User: The target is a MoaD/ThiS family protein from Dehalococcoidia, possibly just one domain of it.

Target sequence: MKAVNNSISGVEEAVAKYTVEMFGLTSVVSGKRKAEMELGENVKLTDIVHGLKKVAPSLAGEVIHRDTDYLMEGFAFNINGRFYSDDRNLVLKESDRIILLAMATIG

Starting 75-residue minibinder: MEEEIKKVKKLAEELIKVHIEDIEKFKDLKEEALKNGDDAEEFAEFYGEAQLGMAYQSLKFLKRKLEEAEKKENQ

This is the structural model for those sequences.
Amino acid sequence: MKAVNNSISGVEEAVAKYTVEMFGLTSVVSGKRKAEMELGENVKLTDIVHGLKKVAPSLAGEVIHRDTDYLMEGFAFNINGRFYSDDRNLVLKESDRIILLAMATIG
Amino acid sequence: MEEEIKKVKKLAEELIKVHIEDIEKFKDLKEEALKNGDDAEEFAEFYGEAQLGMAYQSLKFLKRKLEEAEKKENQ
């Protein structure tokens, strides 16, 4: 009997590459137009923020809170052309276009 | 100190550059949003919030950096 290790776990990779584009001030602060990170499954916006602090640490204290995985007031993600202010239940995928930018709150 | 002020000038030049470059990126984003079923008015609202946010945060950032540079000159 041939043990087919490749069929047991044909894809052992639990990671995918996520790219965050940075517009305006967020690009200047980070020194990057894009930040890339490898993340596992069930990726949420807080995981993206956490990854950004690793790959673009200059964002901490300017765009991202130092002590949390949340953006500072006045910044937001735009995902596939849509603004997200509440990331409960949002699960990202590798194909998503993720943009970090400043956003005004219209009052 | 002249060196600290030069740093702020460089940040301002970088901000101007990226804001101009972002015009093309917003154009591409509009095309994508329309393909995903968003209408033009919804995108225009997003664009306006982004432009206001970028202007406010960039000016606030530069003002703070200039104030910090001036304090260092007065040490």
């Amino acid at each position: 009997m041939k043990a087919v290790n490749n069929s047991i776990s044909g894809v052992e990779e639990a990671v995918a590459k996520y790219t965050v584009e940075m517009f305006g001030l967020t690009s200047v602060v980070s020194g990057k137009r894009k930040a890339e990170m490898e993340l596992g499954e069930n990726v949420k916006l807080t995981d993206i923020v956490h990854g950004l602090k690793k790959v673009a640490p200059s964002l901490a204290g300017e765009v991202i809170h130092r002590d949390t995985d949340y953006l500072m007031e006045g910044f937001a993600f735009n995902i596939n052309g849509r603004f997200y202010s509440d990331d409960r239940n949002l699960v990202l995928k590798e194909s998503d276009r993720i943009i970090l930018l400043a956003m005004a709150t219209i009052g | 100190m002249e060196e600290e002020i030069k740093k702020v000038k460089k940040l301002a030049e970088e901000l101007i550059k990226v804001h101009i470059e972002d015009i093309e990126k917003f154009k591409d984003l509009k095309e994508e949003a329309l393909k995903n079923g968003d209408d033009a008015e919804e995108f225009a609202e997003f664009y306006g919030e982004a432009q206001l946010g970028m202007a406010y945060q960039s000016l606030k950032f530069l003002k703070r950096k200039l104030e910090e540079a001036e304090k260092k000159e007065n040490q």

Where does it sit?

Reply: Its first two helices cover a largely hydrophobic target surface including Phe23, Leu25, Val28, Phe75 and Leu101, bordered by charged Arg33, Glu62, Arg82 and Arg97. Every structure and outcome here comes from a prediction model's assessment of the interface, with nothing measured experimentally. Each round mutates the baseline, the best binder so far.

User: What do p.Asp22Pro, p.Glu32Lys and p.Phe46Leu do together?

Reply: Predicted binding is far weaker. The pose shifts, and all three positions lose their contacts, including salt bridges to target Arg33 and Arg97 and packing against Leu101 and Met103. Proline may also distort the first helix, but no single cause is isolated.

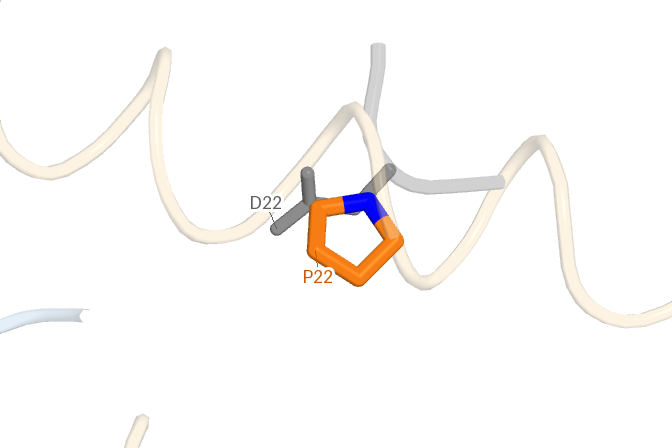
Binder p.Asp22Pro, with the old binder overlaid on the new pose and no target residue near enough to draw; close-ups show old side chains gray, new ones orange and target residues blue. Only one of the repeated predictions is pictured each time, with dashes for its possible hydrogen bonds; the text goes by what most predictions agree on, which may be fewer bonds.

User: And p.Leu15Arg?

Reply: It ranks far worse. Leu15 rests against target Leu25 and Val28, whereas with arginine the model cannot place the binder reliably. This hydrophobic patch probably resists a charge.

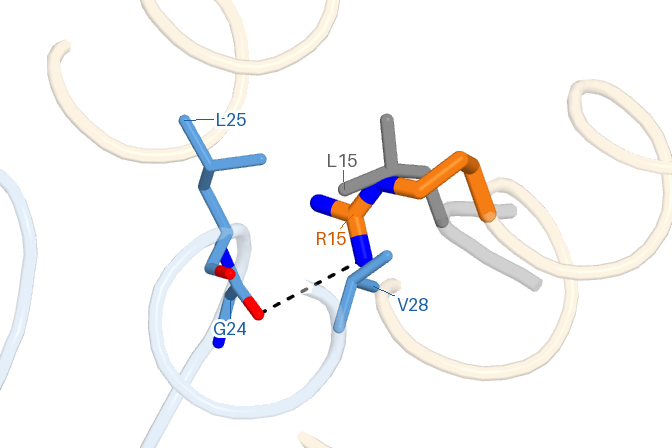
p.Leu15Arg beside target Gly24, Leu25 and Val28.

User: What about p.Ala33Ser?

Reply: It is predicted to be harmless. Alanine has no consistent target contact and serine only grazes target Gly81. The baseline stays.

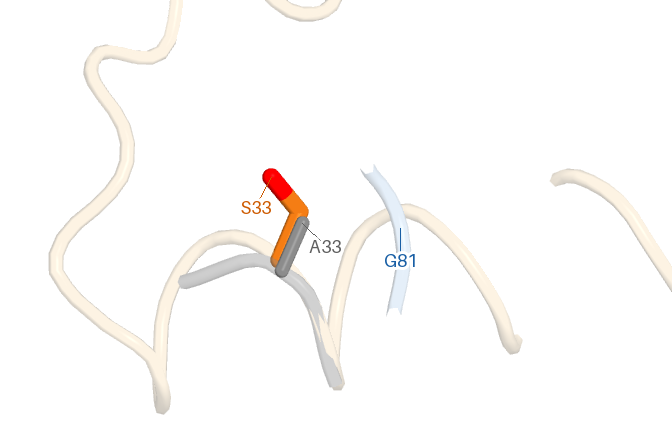
p.Ala33Ser beside target Gly81.

User: How does p.Glu49Arg fare?

Reply: It is predicted to bind better and becomes the baseline. In the second helix, arginine keeps the backbone hydrogen bond to target Ala104, adds another bond to that backbone, and trades packing against Ile106 for Phe83 and Met103. These contacts may help, as may shedding the negative charge.

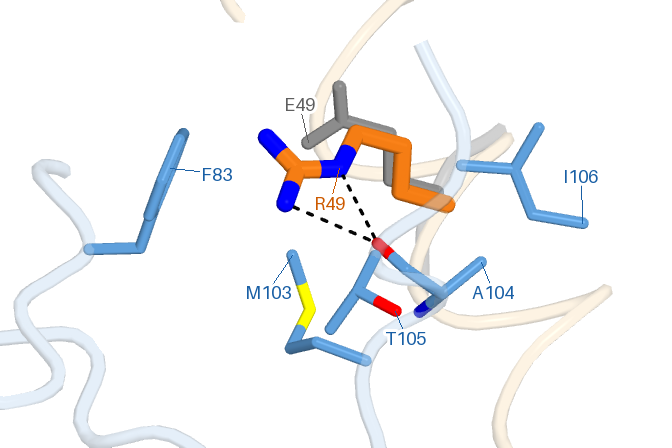
p.Glu49Arg among target Phe83, Met103, Ala104 and Ile106.

User: What happens with p.Ser58Leu?

Reply: It scores far below the baseline. Serine brushes target Leu25; leucine makes no lasting contact, and binder Phe46 loses target Leu101. The larger side chain may disturb how the helix sits.

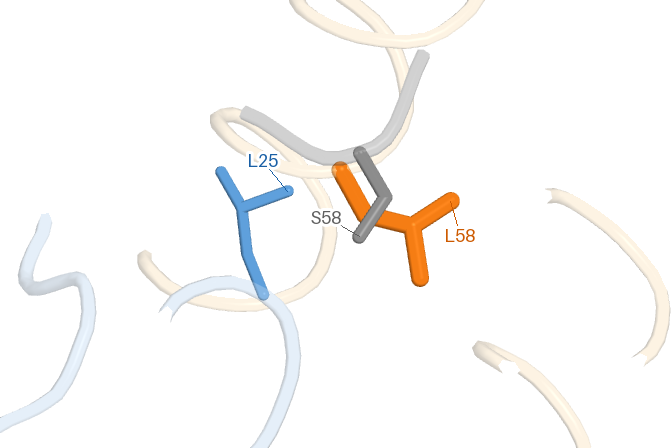
p.Ser58Leu near target Leu25.

User: And p.Phe46Asn with p.Phe61Leu and p.Arg64Met?

Reply: The trio ranks worse. Position 46 gives up target Asn78 and Leu101 while gaining Phe83. Position 61 retains just a faint touch on target Val29, and binder residues 64 and 65 lose their salt bridges to target Glu62. Any of these losses could contribute.

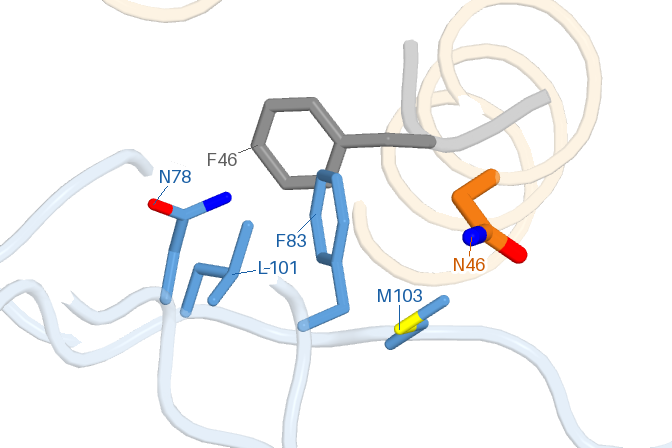
p.Phe46Asn among target Asn78, Phe83, Leu101 and Met103.

User: What does p.Phe26Met do?

Reply: Predicted binding is weaker. Both side chains lie against target Phe23, though binder Lys65 loses its distant salt bridge to target Glu62. The local contacts leave this unexplained; perhaps a ring fits Phe23 better.

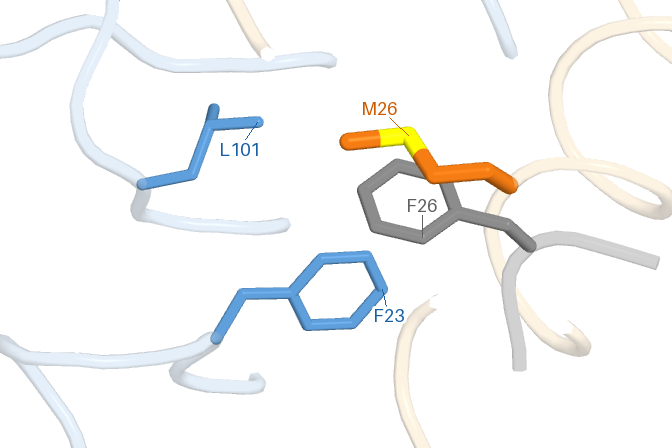
p.Phe26Met beside target Phe23 and Leu101.

User: How about p.Glu21Phe, p.Gln57Asn and p.Lys65Asn?

Reply: Together they are predicted to be harmful. Phe21 packs against target Arg33 but cannot form the old salt bridge, and Asn65 loses the one to Glu62. The shorter Asn57 keeps target Phe75 but no longer reaches Ala102.

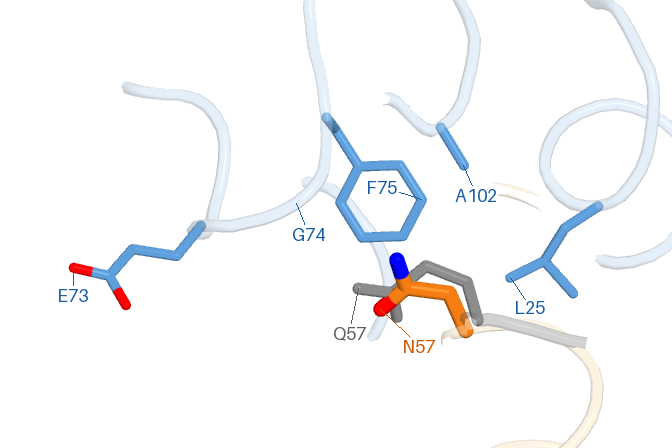
p.Gln57Asn near target Phe75 and Ala102.

User: And p.Lys63Arg?

Reply: It ranks about level, so the baseline stands. The charge is conserved, and neither side chain engages the target.

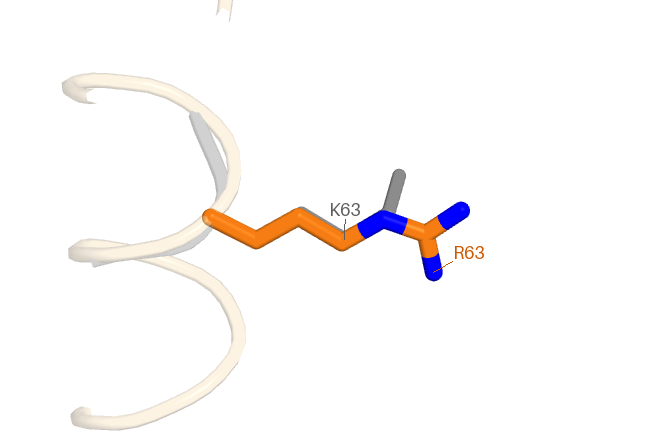
p.Lys63Arg, with no target residue near enough to draw.

User: What comes of p.Phe61Gly?

Reply: It is predicted to bind far worse. The ring's packing against target Leu25, Val29 and Glu62 vanishes, along with binder Lys65's salt bridge. Phe61 appears to anchor this end of the second helix, which glycine may also loosen.

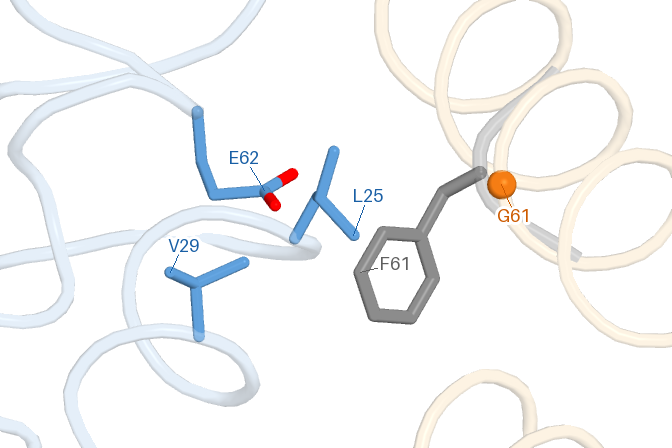
p.Phe61Gly facing target Leu25, Val29 and Glu62.

User: And p.Glu21Gln, p.Glu32Gly and p.Phe61Pro?

Reply: They score far below the baseline. Salt bridges to target Arg33, Arg97 and Glu62 disappear, and Pro61 makes no stable contact. Losing the ring could suffice, judging by the glycine result, but this round cannot separate the mutations.

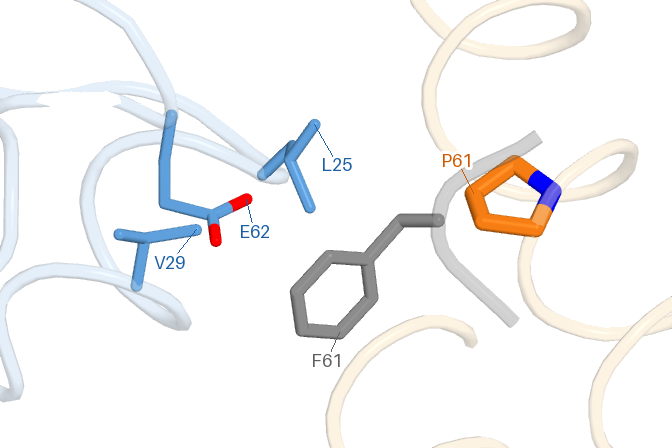
p.Phe61Pro facing target Leu25, Val29 and Glu62.

User: What about p.Asp38Ala?

Reply: Predicted binding is stronger, and this becomes the baseline. In the loop between the helices, aspartate only skims target Asn80 and Gly81, while alanine packs against Arg82. Binder Leu29, Glu32 and Ala33 gain contacts with target Asn80 or Gly81, suggesting that a small, neutral residue lets this region settle closer.

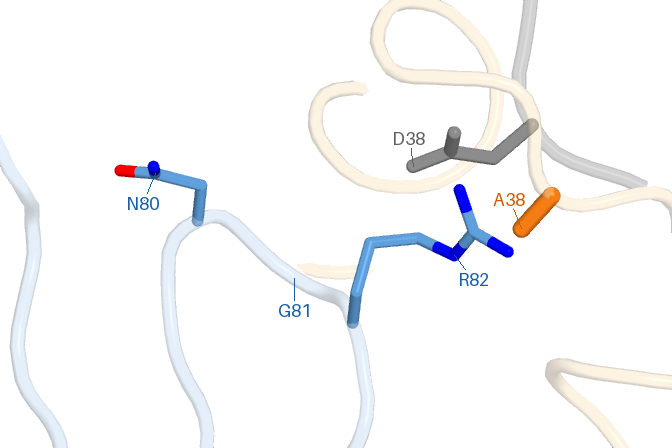
p.Asp38Ala beside target Asn80, Gly81 and Arg82.

User: How does p.Glu32Ser compare?

Reply: Predicted binding is essentially unchanged, and the baseline stays. A hydrogen bond replaces the salt bridge to target Arg97, and packing against Asn80 goes, so the charge pair seems dispensable.

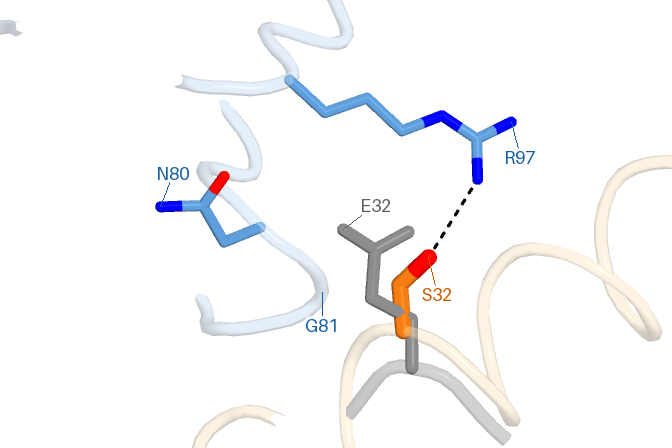
p.Glu32Ser near target Asn80 and Arg97.

User: And p.Glu14Trp?

Reply: It scores level with the baseline and is not kept. Tryptophan retains target Val28 and adds Gly31, apparently to little benefit.

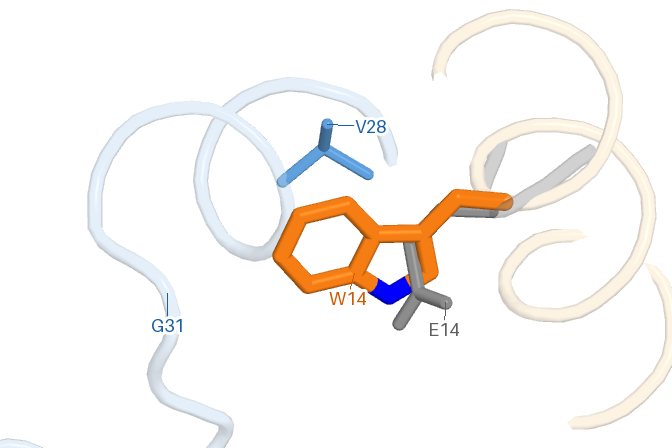
p.Glu14Trp beside target Val28 and Gly31.

User: What of p.Val18Ala, p.Ala33Tyr and p.Arg49Gln?

Reply: The combination is predicted to bind worse. Ala18 keeps target Gly24 but loses Val28 and Arg33, and Gln49 drops the extra bond to Ala104. Tyr33 still meets target Gly81, yet binder Leu29 and Ala38 lose contacts nearby, possibly through crowding.

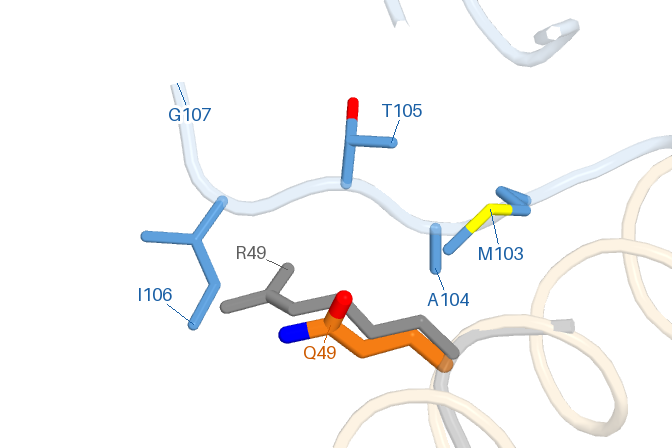
p.Arg49Gln near target Met103 and Ala104.

User: And p.Phe43Trp, p.Gly48Arg and p.Met54Gly?

Reply: The set is predicted to be helpful, and all three join the baseline. Unlike glycine, Arg48 reaches target Gly107, packing against it and hydrogen bonding to its backbone. Positions 43 and 54 still only graze target Gly81 and Ala102, while the first helix gains contacts with Gly24, Arg33 and Arg97. No mutation can be credited alone.

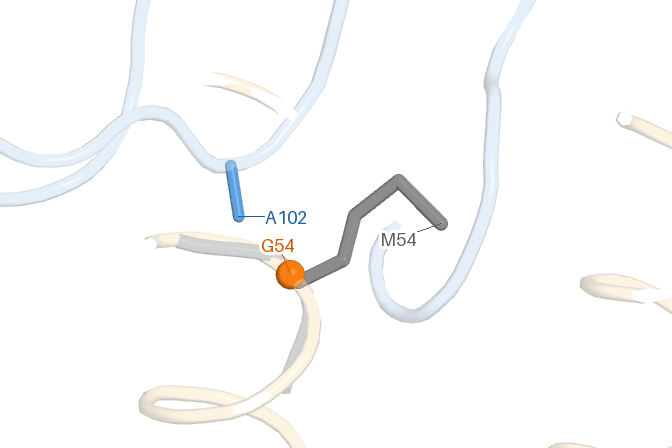
p.Met54Gly near target Ala102.

User: What does p.Val18Tyr do?

Reply: It ranks about the same, leaving the baseline in place. Tyrosine keeps packing against target Val28 and Arg33 and swaps Gly24 for Ser27. The backbone bond to Arg33 and several neighboring contacts go, so gains and losses may cancel.

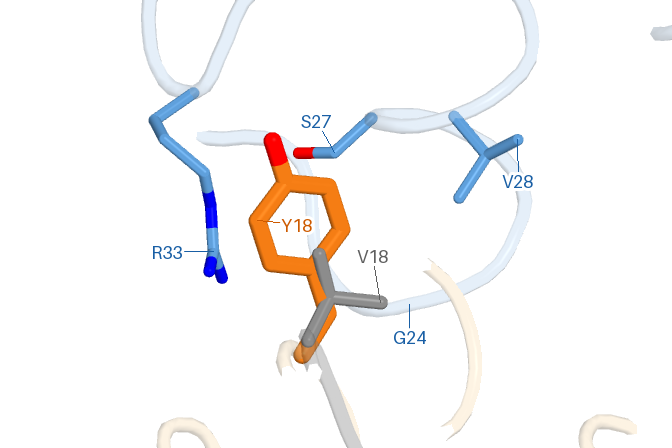
p.Val18Tyr among target Gly24, Ser27, Val28 and Arg33.

User: How about p.Leu15Phe, p.Asp22Met and p.Ala50Phe?

Reply: Predicted binding is far weaker. Phe15 keeps target Leu25 and Val28, and position 50 still has only glancing contacts. Met22 keeps target Phe23 but loses the Gly24 hydrogen bond and Arg33 salt bridge. That loss is a plausible cause, though the added bulk at 15 or 50 could matter too.

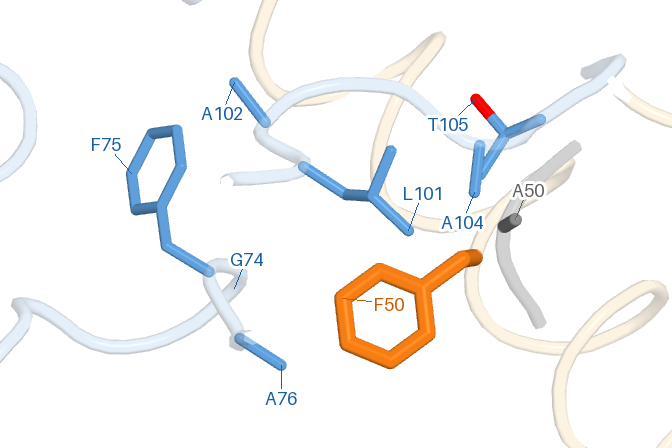
p.Ala50Phe near target Phe75, Leu101 and Ala102.

User: And p.Phe26Tyr, p.Glu32Phe and p.Arg49Gly?

Reply: Together they are predicted to be harmless, but they are not kept. Tyr26 preserves packing against target Phe23 and Leu101, and Phe32 lies against Asn80 and Arg97 without a salt bridge. Gly49 retains only the backbone bond to target Ala104. Arginine's side chain may therefore be dispensable here, unless the other mutations compensate.

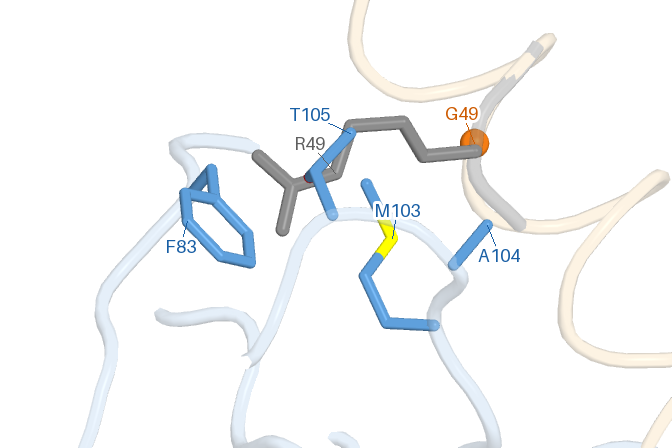
p.Arg49Gly near target Phe83, Met103 and Ala104.

User: Which design is best overall?

Reply: The one carrying p.Asp38Ala, p.Phe43Trp, p.Gly48Arg, p.Glu49Arg and p.Met54Gly. It ranks far better than the start, with a confidently predicted interface.

Final sequence: MEEEIKKVKKLAEELIKVHIEDIEKFKDLKEEALKNGADAEEWAEFYRRAQLGGAYQSLKFLKRKLEEAEKKENQ

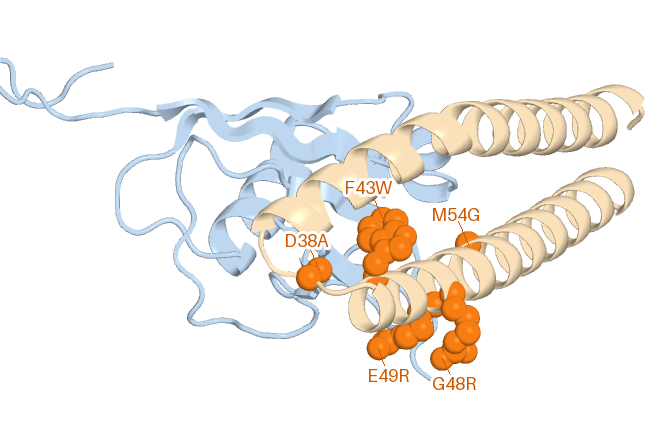
The final complex, with the target pale blue, the binder pale orange and changed side chains as orange spheres.

User: What does this target want from a binder?

Reply: The predictions favor hydrophobic cover around target Leu25, Val28 and Val29, supplied by binder Leu15 and Phe61, and an aromatic residue at 26 against target Phe23. They also favor small residues at binder positions 38 and 58, and arginine over glutamate at 49, whose backbone bonds to target Ala104.

With evidence only from combined mutations, they support binder Asp22 against target Gly24 and Arg33, Phe46 against Leu101 and Met103, Gln57 against Phe75 and Ala102, Arg48 reaching Gly107, and positive charges near Glu62. Binder positions 14, 32 and 63 look tolerant.

The changes to avoid, on these predictions, are arginine at 15, leucine at 58, loss of the ring at 26 or 61, and probably proline within either helix.